The starting design is a 78-residue helical minibinder set against a Rha family transcriptional regulator from Mannheimia granulomatis. Every structure here is computed, and every verdict on binding is a prediction drawn from a modelled interface, not a measurement.

Target sequence: MHTKLIQLIHIGKEQLGMDEETYRSLLRQQFGKSSSKELKENELRQLIATLQQKGAKIRLPQMRTTLTPLQRKLWAVWKSTADEATNNALNAYVVRMGIDMRWNQLNNQQATFVLETLKQWQRRLGDKYE

Starting binder: MSEEKIKELEERFEGMKRAIENHPEQYGSMSPEEARKWRGIYRDQYEVYREFIEKAGKSTERIDELYEELMEKLEEAQ

Structure prediction before any mutation:
Amino acid sequence: MHTKLIQLIHIGKEQLGMDEETYRSLLRQQFGKSSSKELKENELRQLIATLQQKGAKIRLPQMRTTLTPLQRKLWAVWKSTADEATNNALNAYVVRMGIDMRWNQLNNQQATFVLETLKQWQRRLGDKYE
Amino acid sequence: MSEEKIKELEERFEGMKRAIENHPEQYGSMSPEEARKWRGIYRDQYEVYREFIEKAGKSTERIDELYEELMEKLEEAQ
Repeated sequence: MHTKLIQLIHIGKEQLGMDEETYRSLLRQQFGKSSSKELKENELRQLIATLQQKGAKIRLPQMRTTLTPLQRKLWAVWKSTADEATNNALNAYVVRMGIDMRWNQLNNQQATFVLETLKQWQRRLGDKYE
Repeated sequence: MSEEKIKELEERFEGMKRAIENHPEQYGSMSPEEARKWRGIYRDQYEVYREFIEKAGKSTERIDELYEELMEKLEEAQ
């Protein structure tokens, strides 16, 4: 997500014809920073909004559409595995499996790991009920 | 390549230990049934990781220690 937002900022900068001096001044004025790579995700979204206000034709990705295919699969398997498959319960599961993150923030390696543990759990339930 | 994977597996067990240390109320409120379930889940992970390390021809001493510490922490949090 962070890299995609930086790409959108560069597209917006080009659309506005904004030179580097003006762009750097904007970053310092609004954020006290010298590069967009130093901005947190929420600050990048604020910068995009500023560029849109100035006339740039760029669109923010929807927060709900930021789920990866693996995260979507993880949620689906969670719903089929857990007795009460809530969002909070999945976040607790992820923490107990040793990853102190929300399930929708997991990278592909982390999501694959959690998904594999759920499939192992499903297999044990299946073996029980032959 | 296999040493990097082993380090990753050991870090996951370290993370499981830290989860208990950082969230003791979560574990202390577990029912006996839920506690048995999580012991089984952790044991399953340990057995898979230990087998991988053994087949890679590496020492299992670290993962064995981490598992013992994890089980002790889980029991203490009950």

The binder's helix 1 lies along the target's V95, M97, Q109 and F113. Helix 2 and the following loop meet the target's R96, while helix 3 runs from Y93, R96 and M97 across to Q120, W121 and R124. Each step makes substitutions in the parent sequence, meaning the best design so far, and is judged against it.

Problem 1. The binder's E8, in helix 1, hydrogen-bonds to the target's Q109. Would E8Y be a setback for predicted binding?

Solution. No, it is more like standing still, and the parent stays. Y8 packs against the target's F113 and binder R12 gains a hydrogen bond to the G98 backbone, but binder I41 and Q45 leave M97. Gains and losses may cancel.

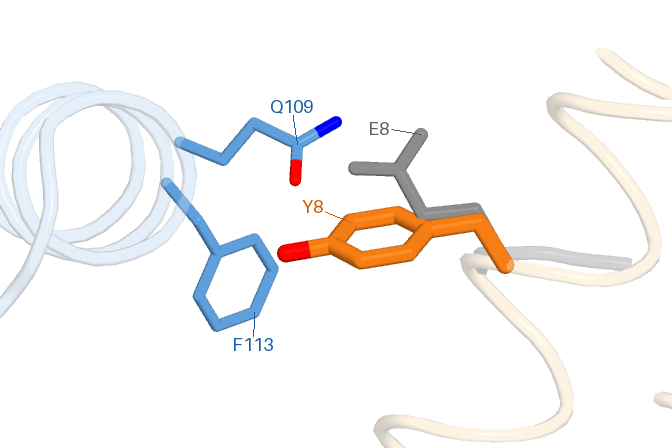
E8Y near target Q109 and F113, with the old binder laid onto the new pose, the old side chain gray, the new one orange and target residues blue. The close-ups each come from a single predicted structure, whose polar contacts are dashed; the description keeps to bonds found in a majority of the models.

Problem 2. Binder M16 in helix 1 and I41 and Q45 in helix 3 all rest on the target's M97, and Q45 also hydrogen-bonds to Q120. Is the binder predicted to be worse after M16K, I41M and Q45N?

Solution. Yes, far worse, and the variant has no reliable modelled placement. A charged lysine beside greasy M97 and a shorter amide at 45 are plausible liabilities, but the three substitutions cannot be separated.

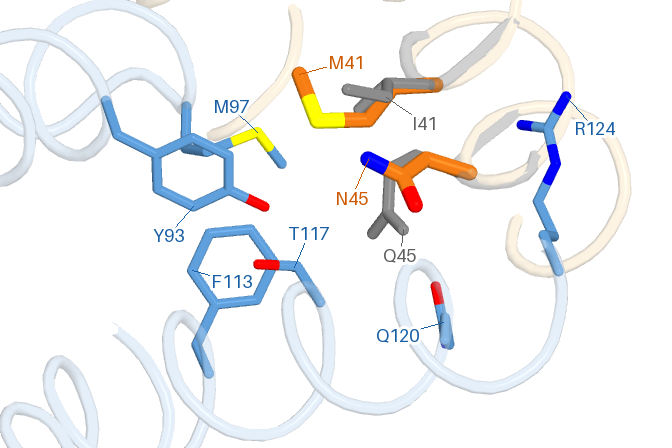
I41M and Q45N, laid onto the earlier design's pose, with target Y93, M97, F113, T117, Q120 and R124.

Problem 3. Binder E8 bonds to the target's Q109, R12 lies against F113, and I41 touches M97. Do E8M, R12S and I41V together weaken or strengthen the modelled grip?

Solution. They weaken it greatly, leaving the binder's position uncertain. Serine and valine are smaller than the residues they replace, so lost cover over F113 and M97 is a possible cause.

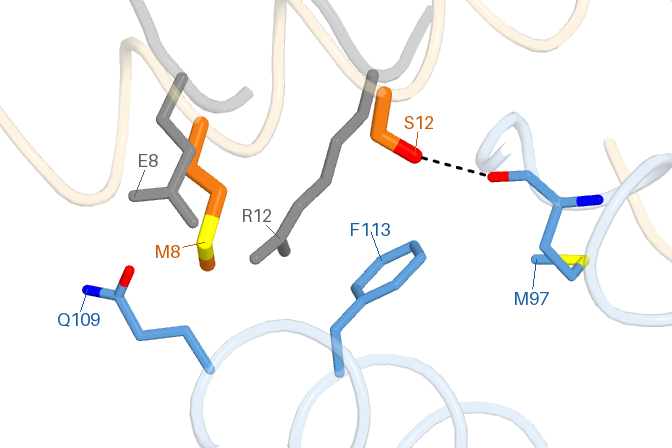
R12S and E8M with target M97, Q109 and F113.

Problem 4. The binder's Q26, in helix 2, hydrogen-bonds to the target's R96. Could Q26A cost the binder some of its predicted grip?

Solution. Yes, the modelled grip loosens, and no dependable pose emerges. Alanine has no amide and little reach, which may deprive helix 2 of an anchor in this sequence.

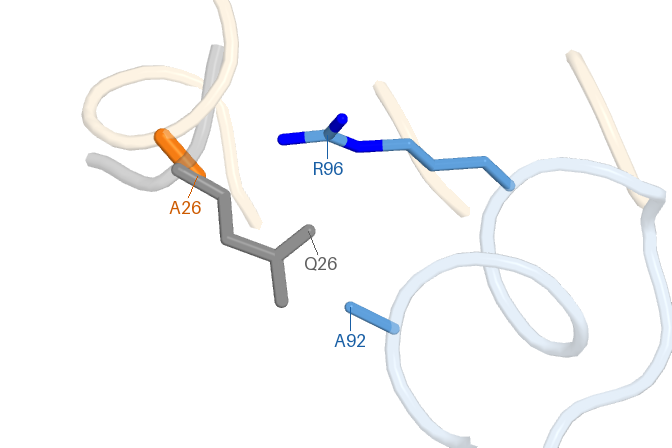
Q26A with target A92 and R96.

Problem 5. Binder G15, in helix 1, only grazes the target's loop residue G98. Would G15N make the binder better in the prediction?

Solution. Yes, predicted binding improves, and G15N enters the parent sequence. N15 packs against G98 and binder H23 reaches V95, although I41 and Q45 lose touch with M97. Facing glycines leave a space that a modest side chain can plausibly fill.

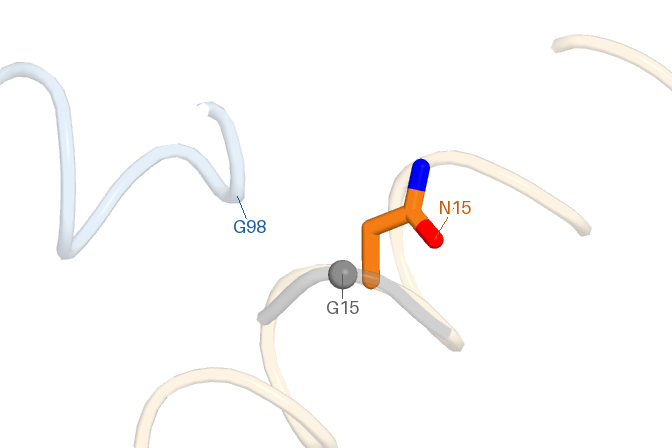
G15N with target G98.

Problem 6. Binder G28, in helix 2, has no lasting contact with the target. What does G28S do to predicted binding?

Solution. It strengthens binding in the model and is carried forward. S28 also stays clear of the target, so contacts do not explain the gain. Replacing a flexible glycine may steady the helix.

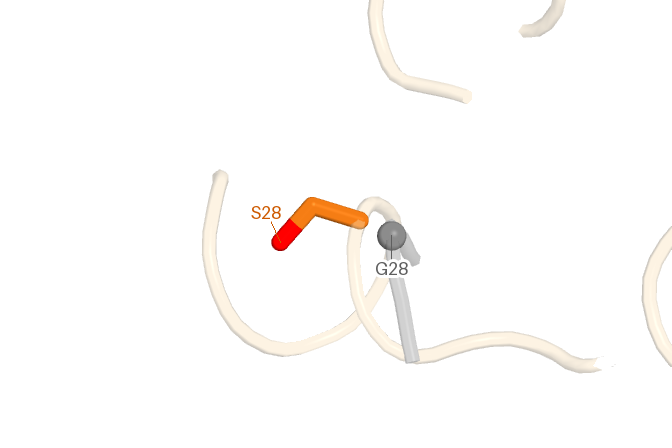
G28S, with no target residue close enough to draw.

Problem 7. In the parent with N15 and S28, binder Q26 lies against the target's A92 and V95 and hydrogen-bonds to R96. Would Q26A be a move backward here?

Solution. Yes, predicted binding worsens. A26 bonds to R96 through its backbone but does not reach A92 or V95. The missing packing may account for the loss in this parent.

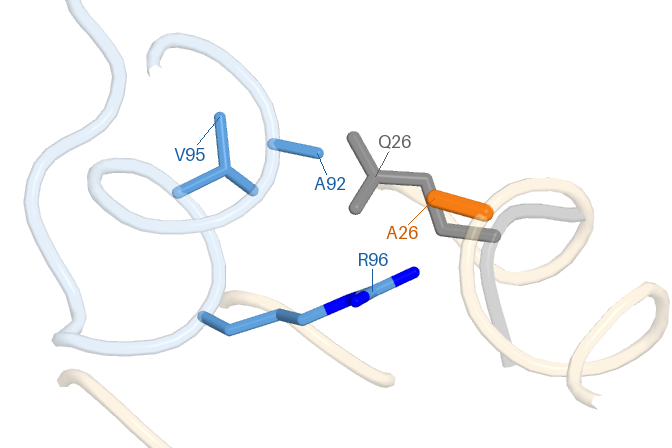
Q26A with target A92, V95 and R96.

Problem 8. Binder M16 rests on the target's M97. In helix 3, K37 lies on W121 and Y42 hydrogen-bonds to the R96 backbone. Does the binder fare worse than its parent after M16Q, K37R and Y42F?

Solution. Yes, it is predicted to bind far worse. Q16 still meets M97 and R37 spans W121 and L125, but F42, lacking the hydroxyl, loses its hold on the target. Binder Y27 picks up a bond to the R96 backbone, while Q26 loses its bond to R96, A19 leaves V95 and Q45 leaves T117. The missing hydroxyl and the more polar residue at 16 are both suspects, though neither is tested alone.

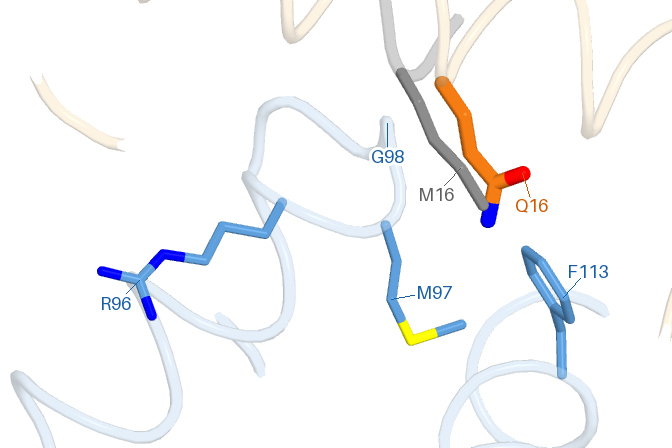
M16Q with target R96, M97, G98 and F113.

Problem 9. Binder M1, at the chain's start, and G40, in helix 3, make no steady target contact, while loop residue M30 lies on the target's R96. Do M1S, M30L and G40Q weaken or strengthen the predicted grip?

Solution. They strengthen it, and all three join the parent sequence. Q40 packs against the target's W121 and R124, S1 remains free, and L30 only brushes R96. Binder E34 loses its salt bridge to R96, and Q26 now bonds to that arginine through its backbone. Glutamine's length suits the broad tryptophan and arginine side chains, making it a likely contributor, but the credit belongs to the set.

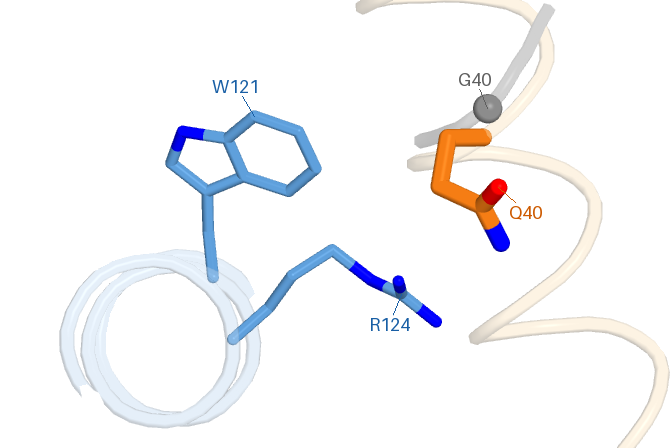
G40Q with target W121 and R124.

Problem 10. Binder K7, in helix 1, does not engage the target. Could K7E cost the binder any grip?

Solution. No, the predicted grip stays about as before, and the parent is unchanged. E7 finds no partner on the target either, which probably explains why reversing the charge matters so little.

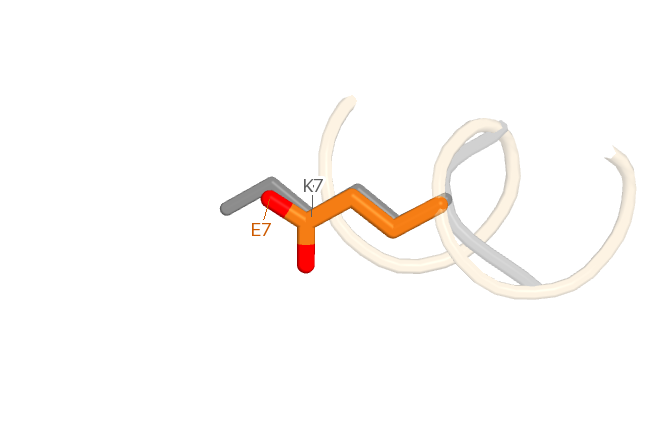
K7E, with no target residue near enough to show.

Problem 11. Binder Q26 now packs on the target's V95 and bonds to R96 through its own backbone. Would Q26A improve this version of the binder?

Solution. No, predicted binding looks far worse. The backbone bond survives, but the V95 packing goes, and binder I41 loses contact with W121. That distant loss suggests the binder settles differently in this variant.

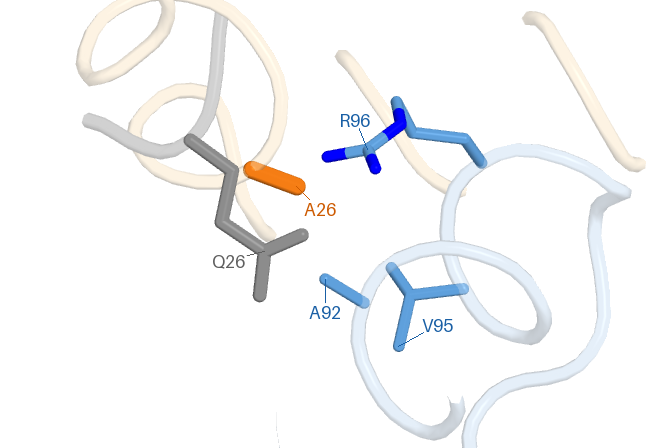
Q26A beside target A92, V95 and R96.

Problem 12. Binder L74 sits in helix 4, out of regular contact with the target. What does L74F do to modelled binding?

Solution. Nothing notable; predicted binding holds steady and L74 stays. The added ring does not engage the target, so it presumably has little to offer the interface.

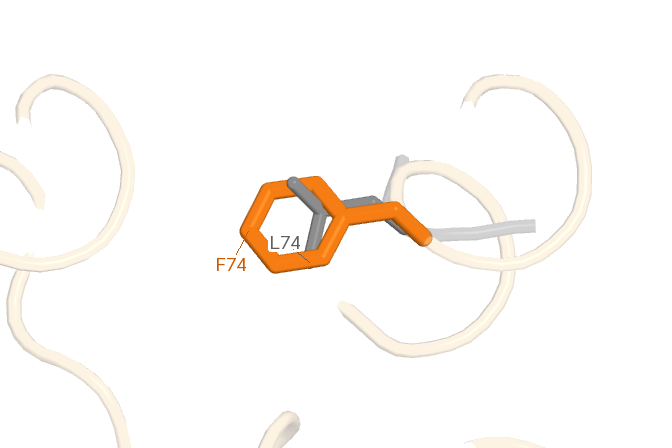
L74F, with no target residue within drawing range.

Problem 13. Binder Y27, in helix 2, lies on the target's R96, and I41 lies on W121. Binder D44 packs on Q120, bonds to it through the backbone and forms a salt bridge with R124. Would Y27F, I41F and D44E set the binder back?

Solution. Yes, predicted binding worsens sharply. F27 stays on R96, and F41 spreads over M97, T117 and W121. E44 keeps the salt bridge but loses Q120, and binder Q40 comes off R124. Larger side chains at 41 and 44 may crowd helix 3 out of position, even as they find new contacts.

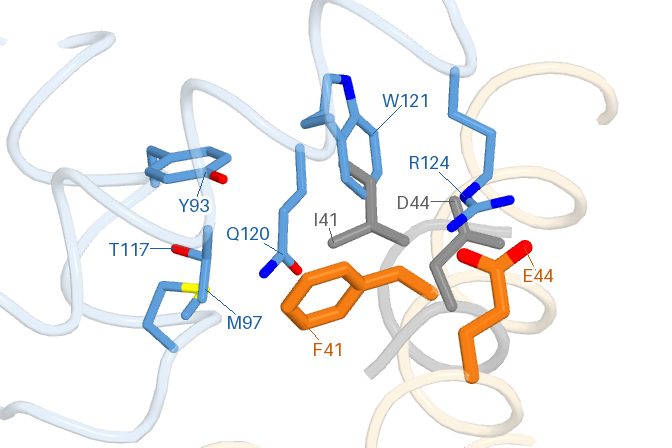
I41F and D44E with target Y93, M97, T117, Q120, W121 and R124.

Problem 14. Binder Q26 meets the target's V95 and R96, Y27 lies on R96, and A56 in helix 3 is away from the interface. Is the binder worse than its parent after Q26A, Y27F and A56V?

Solution. No, it is predicted to bind about the same, and the parent stands. A26 keeps the backbone bond to R96, F27 packs there, and V56 makes no steady contact. New packing of binder H23 on D100 and L30 on R96 may offset the missing glutamine. The cost of Q26A evidently depends on the surrounding sequence.

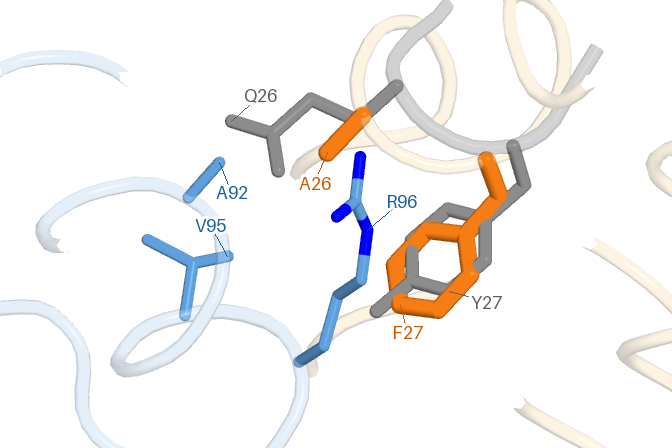
Q26A and Y27F with target A92, V95 and R96.

Problem 15. Binder Y27 rests against the target's R96. Does Y27F alone weaken or strengthen the modelled grip?

Solution. Neither; the predicted grip is essentially unchanged, and Y27 stays. F27 packs on R96 too, and binder Q26 adds contact with A92. The ring appears to matter more than its hydroxyl, which also points suspicion in step 13 toward I41F, D44E or their combination.

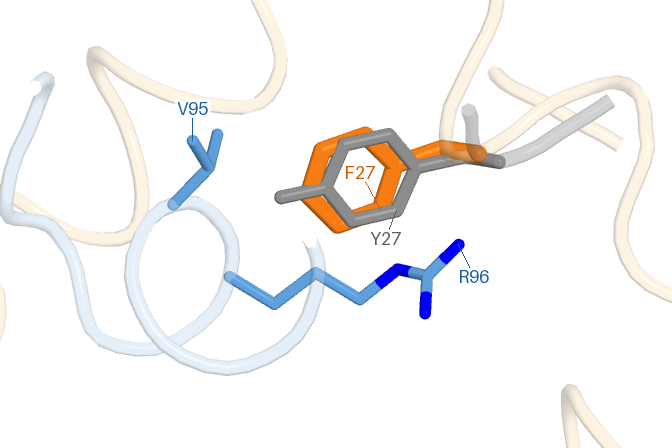
Y27F with target V95 and R96.

Problem 16. Binder F52, in helix 3, has no sustained contact with the target. Could F52Y loosen the binder's hold?

Solution. No, the computed hold is much as before, and the parent is retained. Y52 is likewise off the interface, where an extra hydroxyl seems to be tolerated.

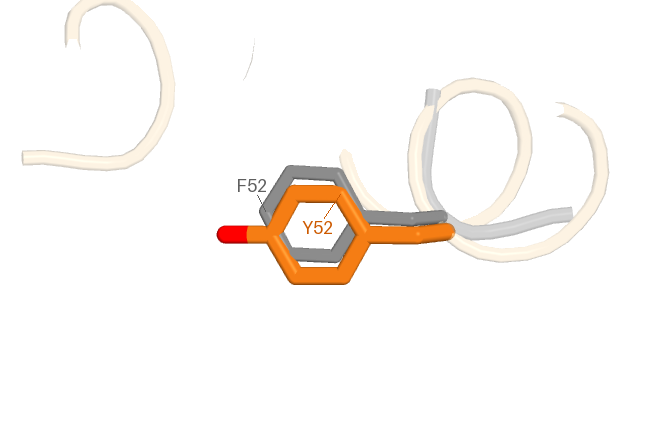
F52Y, with no target residue close enough to appear.

Problem 17. Binder K58 lies in the loop after helix 3, apart from the target. Would K58G make the binder better?

Solution. Probably not; predicted binding looks unchanged, and the substitution is not kept. G58 makes no steady target contact, and although binder Q26 gains A92, there is no evident benefit. Loops often accommodate glycine easily.

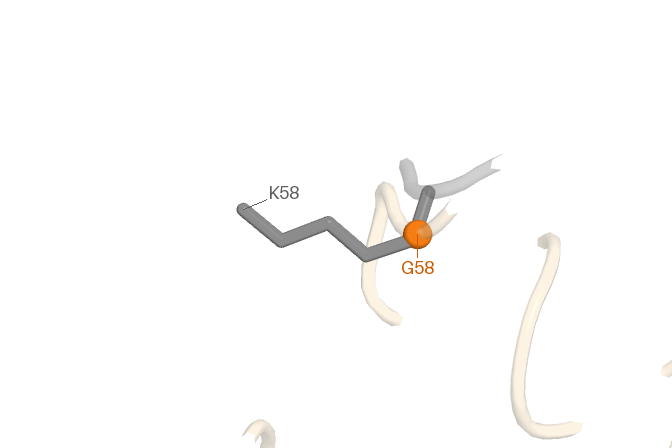
K58G, with no target residue nearby to draw.

The best design overall is the one from step 9, carrying M1S, G15N, G28S, M30L and G40Q. It is predicted to bind far better than the start, with a confidently modelled interface.

Final binder: SSEEKIKELEERFENMKRAIENHPEQYSSLSPEEARKWRQIYRDQYEVYREFIEKAGKSTERIDELYEELMEKLEEAQ

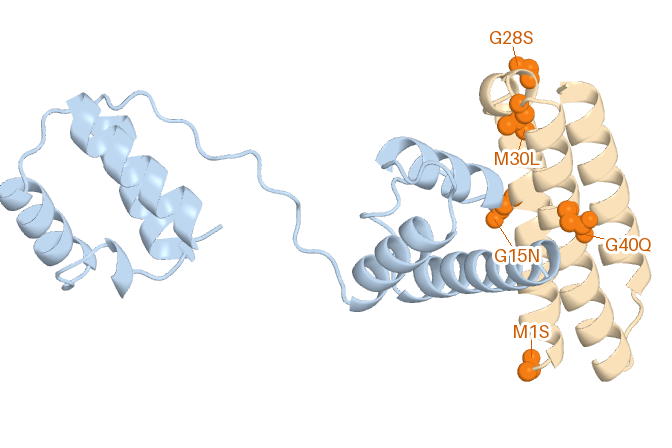
The whole final complex, with the target pale blue, the binder pale orange and side chains that differ from the start as orange spheres.

Against this target, the predictions favor a binder that covers two neighbouring patches. Around the target's Y93 to D100, they favor aromatic rings at binder positions 27 and 38 against R96, with W38 also covering Y93 and M97, and a tyrosine at 42 to bond to the R96 backbone. Nonpolar M16 and A19 meet M97 and V95, a modest side chain such as N15 fills the space at G98, and H23 touches V95 and bonds to D100. Glutamine is the safer choice at 26, since alanine alone lowers predicted binding in every parent tried.

Along the target's F113 to R124, the favored design lays long side chains on the aromatic rings, with binder R12 on F113 and K37 and Q40 on W121. Medium-sized I41 also meets W121, Q45 rests on T117, and the short acid D44 holds both Q120 and R124. Away from the interface, serine is preferred to glycine at 28, while the substitutions tried at 7, 52, 58 and 74 change little.

The predictions discourage combinations that put a polar residue at 16, shorten 12 or 45, remove the hydroxyl at 42, or enlarge 41 and 44 together. These warnings come from grouped substitutions, so they apply to the combinations more firmly than to any single position.